The target is an ester cyclase from a Bacteroidota bacterium.

Target sequence: MNKNEELVRNVFKVWETGNTEEIEQYTDSNFMEHTPDPAFKSDKKGIEYVKDLISTYREAFSNLKVDIKQVITNENKAVVYSTFKGKHTGMLNDIPPTNKEVSFDNIDIMEINNGKISGHWGIADNLNLMMQIGVLTEAELHPH

Starting nanobody, numbered sequentially rather than by an antibody scheme: EVQLVESGGGLVQAGGSLRLSCVASGIGANVNNMAWYRQPPGNERDWVATILGDTLSYADSVKGRFTVSRDNAKNTLYLQMNSLEPEDTATYYCWDIRLKIWGQGTLVTVSS

The predicted pose of the binder on its target:
Amino acid sequence: MNKNEELVRNVFKVWETGNTEEIEQYTDSNFMEHTPDPAFKSDKKGIEYVKDLISTYREAFSNLKVDIKQVITNENKAVVYSTFKGKHTGMLNDIPPTNKEVSFDNIDIMEINNGKISGHWGIADNLNLMMQIGVLTEAELHPH
Amino acid sequence: EVQLVESGGGLVQAGGSLRLSCVASGIGANVNNMAWYRQPPGNERDWVATILGDTLSYADSVKGRFTVSRDNAKNTLYLQMNSLEPEDTATYYCWDIRLKIWGQGTLVTVSS
Repeated sequence: MNKNEELVRNVFKVWETGNTEEIEQYTDSNFMEHTPDPAFKSDKKGIEYVKDLISTYREAFSNLKVDIKQVITNENKAVVYSTFKGKHTGMLNDIPPTNKEVSFDNIDIMEINNGKISGHWGIADNLNLMMQIGVLTEAELHPH
Repeated sequence: EVQLVESGGGLVQAGGSLRLSCVASGIGANVNNMAWYRQPPGNERDWVATILGDTLSYADSVKGRFTVSRDNAKNTLYLQMNSLEPEDTATYYCWDIRLKIWGQGTLVTVSS
């Protein structure tokens, strides 16, 4: 396992444990989020944004697990395909708990400089998540 | 301006039942996407139940005892509470998920 793959796997371990202070050893002080979630209302930047995001997901989902499906690396980037799994037992972006089991896919692109993550782009399958917890139905997805 | 008003709280013996109401009023008011919360004395608000369209969800502590329903013609959300226990003593609030507004609350006291 190369060092960049080990780095990103360690980051996702923090999502599973909730020990958010550990993110500091993996993240550059000038870290930039390039695809911030507009529904996630945080005025924090850099590492503190990352800690806040992890804490938010940990509060929303109990027994959170990250099933890493693929990791593709080069010298300064990693792409991670993963599935987040858990139970919706807490507040999620003003959505109260539903106690539904969830399983939703994520793609994360991480920029790596000097052995630390310096940038992130991400896409989550939020449509699937919203259908699983009952916010959206198949009927609401039909145009007519 | 939409307002939510809870009612139906009161004093009840353990093992008893109560039905709470939450009436939504104002332009655009509905009860399609709602939740019930409760705040025990001296504690934070705890989630009780969620209704999203036709999908119902309940906290483990109230499953089988509490039932959420609605009457759309009256813009009213209900919480039927059966087999009440002293631990159910709390102020009960309804919450509109889309508008992000709380009702005023209704106190339920369950005596042993």

All structures and binding changes here come from computer prediction, not from measurement.

The first mutant combines S57Y and A59M in the nanobody's CDR2. S57 rests against target T98 and hydrogen-bonds to its backbone, while A59 only grazes target N99. The pair is computed to be unfavorable, and the starting sequence remains the working design. The mutant cannot be placed reliably on the target. Tyrosine may be too big for position 57, though the methionine could also be responsible.

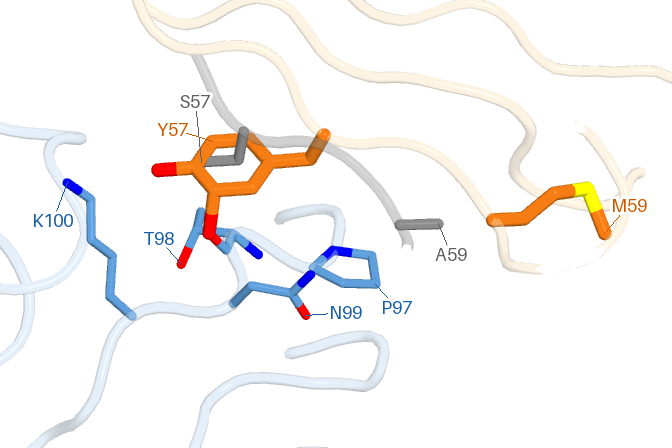
S57Y and A59M near target P97 to K100, with old side chains gray, new ones orange and target residues blue. These views use one predicted model apiece and draw its polar contacts as dashes; the text goes by what most predictions agree on, which may be fewer bonds.

S57Y appears again, now with L52M. In CDR2, L52 lightly brushes target T98, I133, G134 and V135. This mutant comes out behind in the prediction, again without a dependable binding mode. The shared tyrosine is the natural suspect, but it is never tested alone.

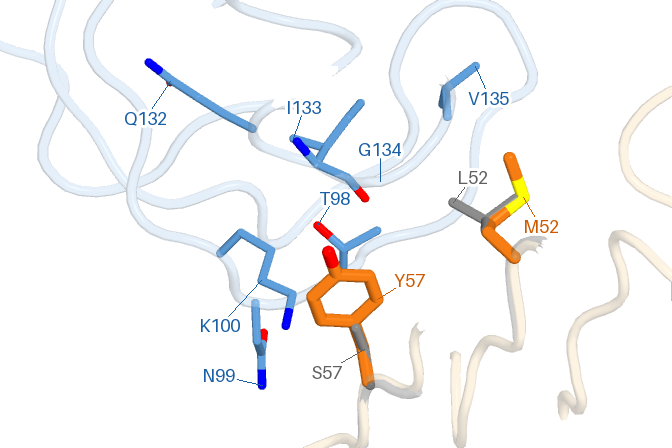
S57Y and L52M, overlaid on the earlier pose, near target T98 to K100 and Q132 to V135.

Next come Y58S in CDR2 and I97F in CDR3. The backbone of Y58 hydrogen-bonds to target N99, and I97 lies against target P96. The result is a poorer predicted binder whose position is uncertain. Serine can offer the same backbone bond, so the cost may lie in losing the tyrosine ring or in fitting phenylalanine against the proline.

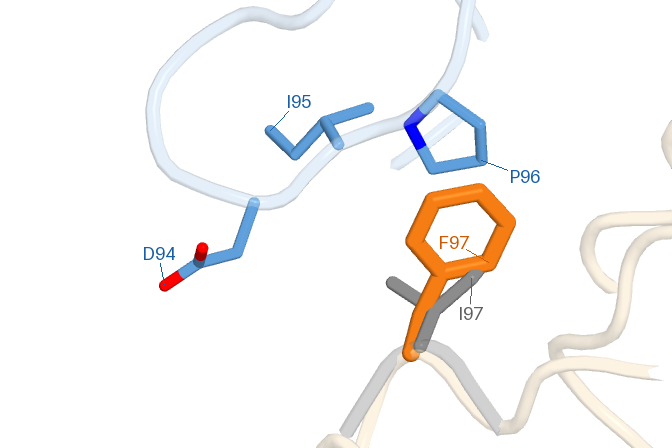
I97F, overlaid on the earlier pose, beside target D94, I95 and P96.

T50S shortens a CDR2 threonine that hydrogen-bonds to the backbone of target P97, and R98Y replaces a CDR3 arginine with no lasting contact. Together they are computed to be unfavorable, and no clear pose emerges. Serine keeps the hydroxyl, so perhaps threonine's methyl matters too, or an aromatic ring suits position 98 badly.

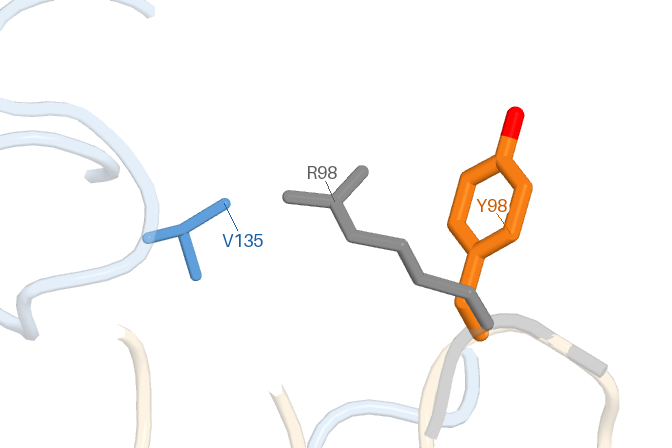
R98Y, overlaid on the earlier pose, near target V135.

T50I and Y58M alter the nanobody residues that hydrogen-bond to target P97 and N99, respectively. The prediction puts this mutant behind and cannot settle where it sits. Isoleucine has no hydroxyl to offer the P97 backbone, a plausible cost, though the ring at 58 disappears as well.

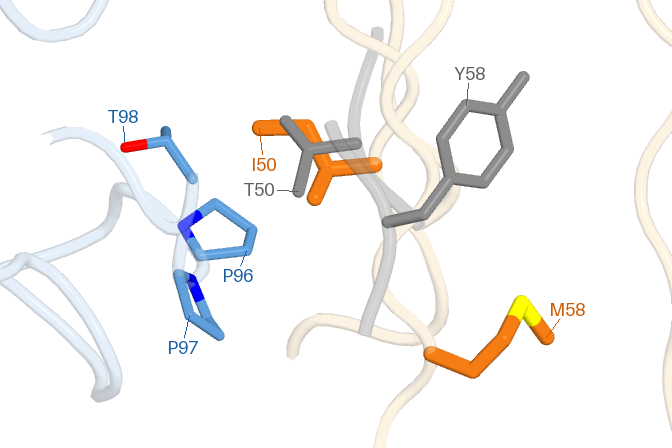
T50I and Y58M with target P96, P97 and T98.

L52W and T55Y put aromatic rings at two CDR2 positions. L52 skims target T98 and I133 to V135, and T55 skims target K100 and G134. A poorer predicted binder results, with no trustworthy pose. Light contact evidently need not mean there is room for a large ring.

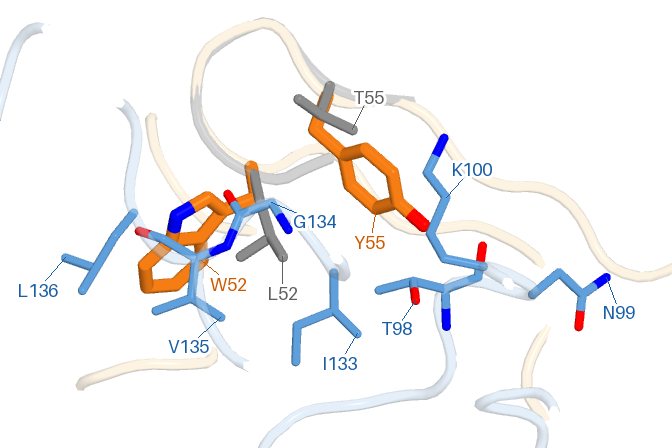
L52W and T55Y, overlaid on the earlier pose, near target T98 to K100 and I133 to L136.

The same two lightly touching residues turn polar in L52N and T55E. This combination also comes out behind in the prediction, and its placement is unreliable. Glutamate might have paired with target K100, but any benefit is not apparent, and asparagine may be ill suited to the largely nonpolar patch around target V135.

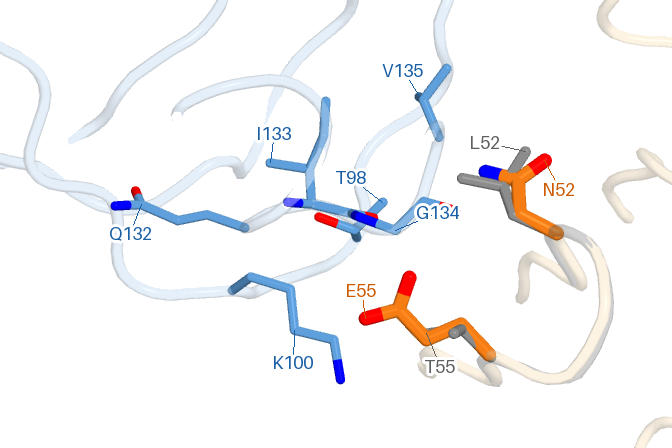
L52N and T55E, overlaid on the earlier pose, near target T98, K100 and Q132 to V135.

L52F enlarges that same leucine, while K100G removes the nanobody's own K100, a CDR3 lysine that packs and forms a salt bridge with target D94 but also lies near the like charge of target K41. The change is computed to be unfavorable, leaving no convincing complex. Losing the salt bridge probably hurts, and phenylalanine may crowd position 52.

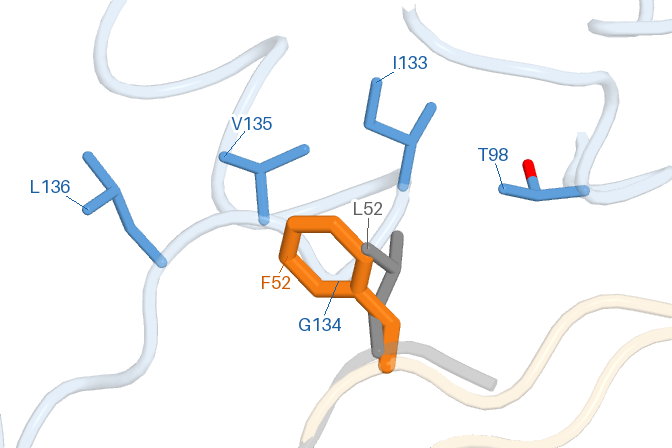
L52F, overlaid on the earlier pose, near target T98 and I133 to L136.

L56I and R98W change residues with little direct role: L56 in CDR2 just reaches target K100, and R98 has no stable partner. The mutant is a poorer predicted binder with an unresolved pose. The old contacts do not explain this, although it is the second unfavorable mutant with a ring at 98.

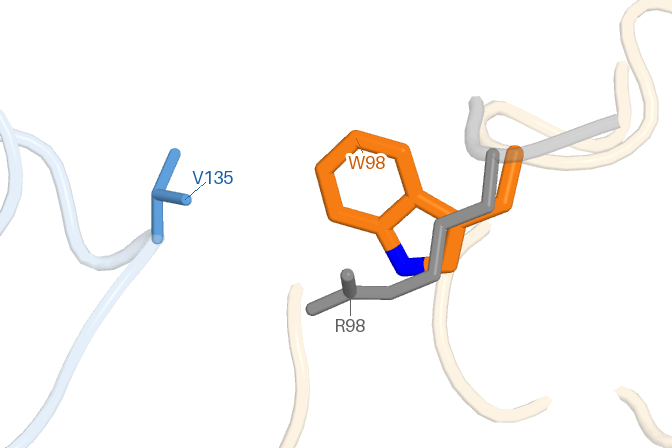
R98W near target V135.

L56I returns with S57A, which removes the hydroxyl bonded to the backbone of target T98. This mutant comes out ahead in the prediction and becomes the working design. A57 still packs against T98, while I56 makes no persistent contact. Elsewhere, nanobody Y37 meets target M91 and R98 forms a salt bridge with target E140, as Y58 loses its bond to N99. The serine's hydrogen bond looks dispensable, and a small side chain may let CDR2 sit more comfortably, though the two mutations share the credit.

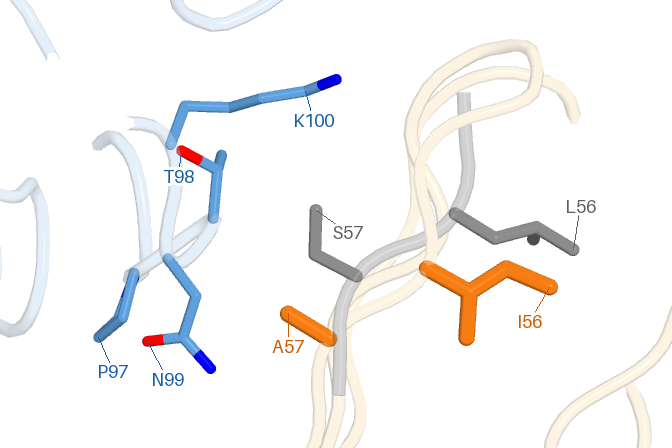
S57A and L56I beside target P97 to K100.

On this background come T50V and K100P. T50 now packs against target P96 as well as bonding to P97, and nanobody K100 still pairs with target D94. The pair is computed to be strongly unfavorable, and no credible pose survives. Valine keeps threonine's shape without its hydroxyl, while proline removes the charge and constrains CDR3. Two polar anchors probably go at once.

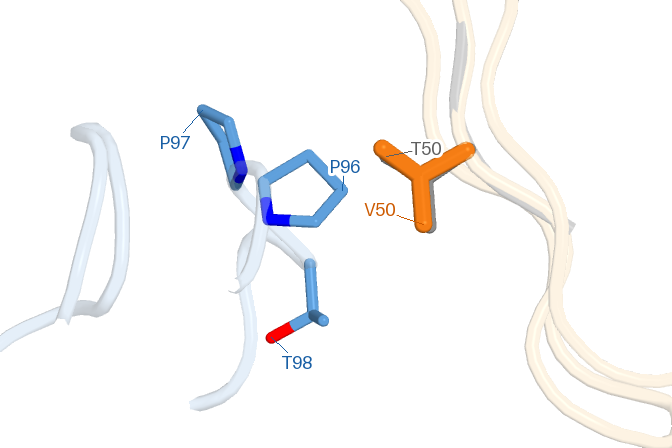
T50V, overlaid on the earlier pose, beside target P96, P97 and T98.

L52V and G53P change neighbors in CDR2, where L52 now lies against target G134 and V135 and G53 has no regular contact. The mutant is a much better predicted binder, and both mutations join the working design. V52 packs against target T98, and the backbone of P53 hydrogen-bonds to target K100. Nanobody D54 gains a salt bridge to that lysine, T55 bonds to the T98 backbone and T50 packs against P97, while A35 and Y37 release target P96 and M91. A shorter branched side chain and a stiffer turn may together seat CDR2 more closely.

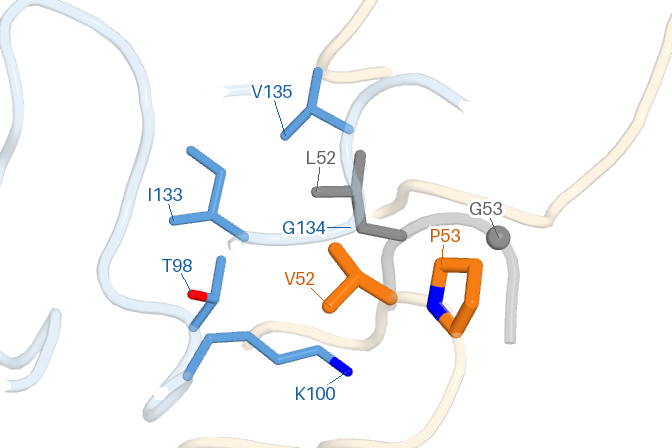
L52V and G53P among target T98, K100 and I133 to V135.

N33R in CDR1 is paired with R98V in CDR3. N33 hydrogen-bonds to the backbone of target G134, while R98 touches target V135 and pairs with E140. The prediction puts this mutant ahead, so it becomes the working design. R33 takes over the E140 salt bridge, packs against V135 and bonds to its backbone, and V98 only brushes V135. The D54 salt bridge and T55 hydrogen bond are lost. The gain could come from moving the charge or from having a smaller residue at 98.

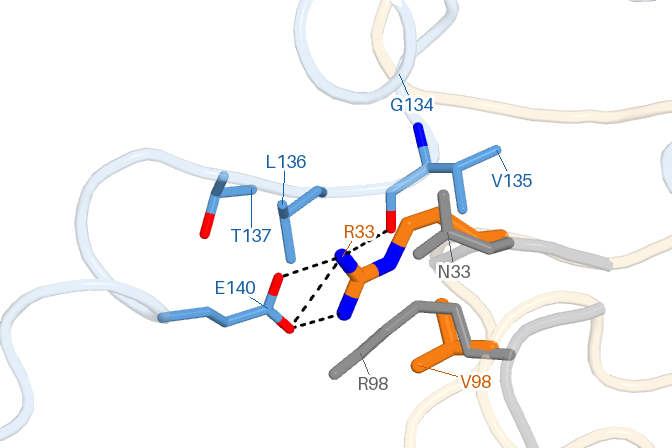
N33R and R98V near target G134 to T137 and E140.

T50W and T55S come next. T50 packs against both target P96 and P97 and bonds to the P97 backbone, while T55 leans on target K100. The mutant falls far behind in the prediction, and the nanobody shifts. W50 reaches target M91 and P96, S55 bonds to the P97 backbone, and nanobody N30, V52 and P53 find new contacts. However, framework W47 leaves both prolines and P53 loses its bond to target K100. The bulky tryptophan at 50 probably pushes the binder out of register.

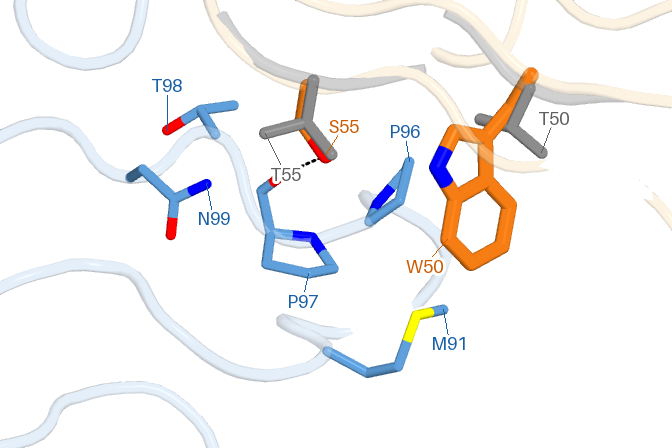
T50W and T55S with target M91 and P96 to N99, the old binder overlaid on the new pose.

T55S is then combined with P53G, reverting the proline whose backbone bonds to target K100. Predicted binding is essentially unchanged, and the working design stays. S55 keeps threonine's contact with that lysine and adds a bond to the T98 backbone, while G53 loses its contact and V52 leaves T98. Either the proline is dispensable or serine compensates. Serine's tolerance here also points toward W50 as the trouble in the previous mutant.

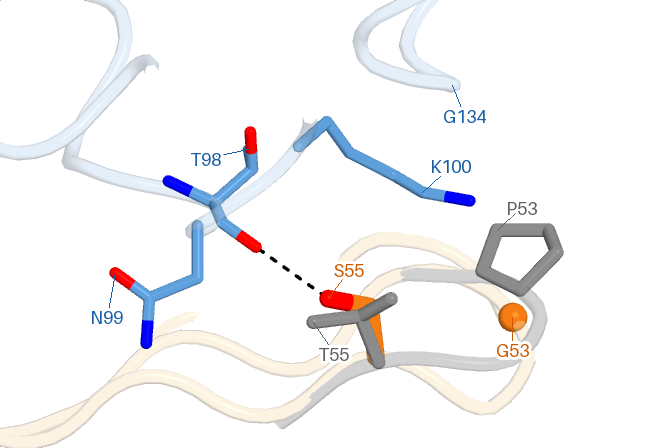
T55S and P53G near target T98 to K100 and G134.

D54N and T55V remove a charge and a hydroxyl beside target K100, which D54 grazes and T55 packs against. This is a far poorer predicted binder. V55 touches target T98 and K100, and P53 meets T137, but N54 has no stable contact. P53 also loses its bond to K100, and T50 and V52 lose packing against P97 and T98. The acid may help through longer-range attraction to the lysine, or the hydroxyl may support the turn's shape.

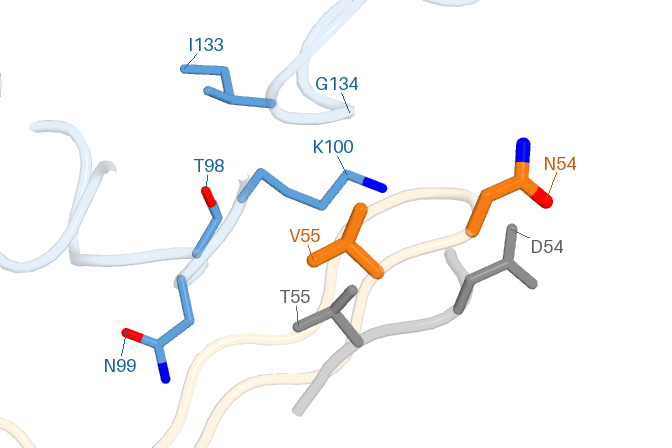
T55V and D54N near target T98 to K100, I133 and G134.

R33G with T55S strips away the arginine that engages target V135 and E140 and trims the threonine beside target K100. The prediction is about level, and neither mutation is kept. G33 makes no lasting contact, but S55 again bonds to the T98 backbone and touches K100, while nanobody P53 and I97 gain packing against target G134 and I95. The E140 salt bridge therefore seems optional, at least with these compensating contacts.

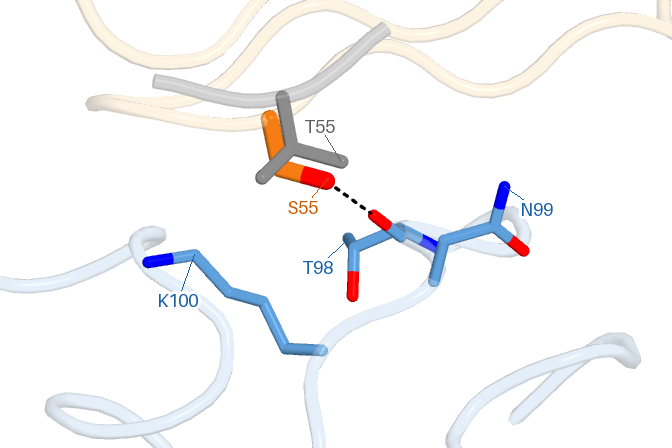
T55S beside target T98, N99 and K100.

The best design overall carries N33R, L52V, G53P, L56I, S57A and R98V. It is a much better predicted binder than the starting nanobody, with a confidently modelled interface.

Final sequence: EVQLVESGGGLVQAGGSLRLSCVASGIGANVNRMAWYRQPPGNERDWVATIVPDTIAYADSVKGRFTVSRDNAKNTLYLQMNSLEPEDTATYYCWDIVLKIWGQGTLVTVSS

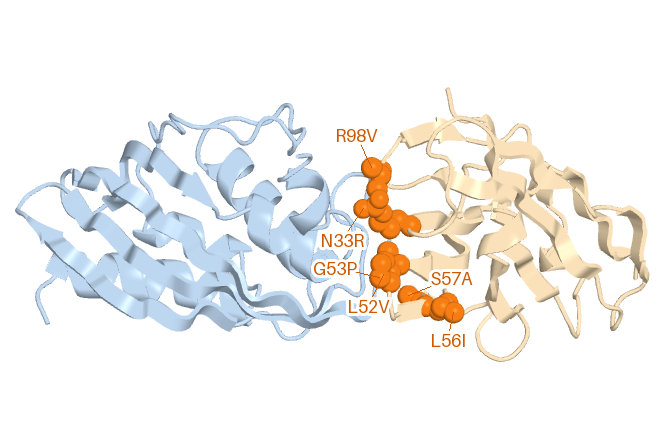
The final complex, with the target pale blue, the nanobody pale orange and the mutated side chains as orange spheres.

The predictions favor a binder that fits closely along the target's D94 to K100 stretch and also touches G134 and V135. Nanobody W47, T50 and I97 cover the target's P96 and P97, with threonine at 50 supplying both packing and a backbone hydrogen bond. Compact side chains, V52 and A57, suit the surface around target T98, and a lysine at nanobody position 100 answers target D94. Beside target K100, the favored pattern is aspartate at 54 and threonine or serine at 55. Proline at 53 and arginine at 33 make useful-looking contacts, but each can become glycine at little predicted cost when 55 is serine.

The predictions disfavor aromatic replacements at 50, 52, 55, 57, 97 and 98, loss of the hydroxyl at 50 or the lysine at 100, and removal of the acid at 54 together with the hydroxyl at 55. Because every mutant carries two mutations, these preferences are inferences from combinations.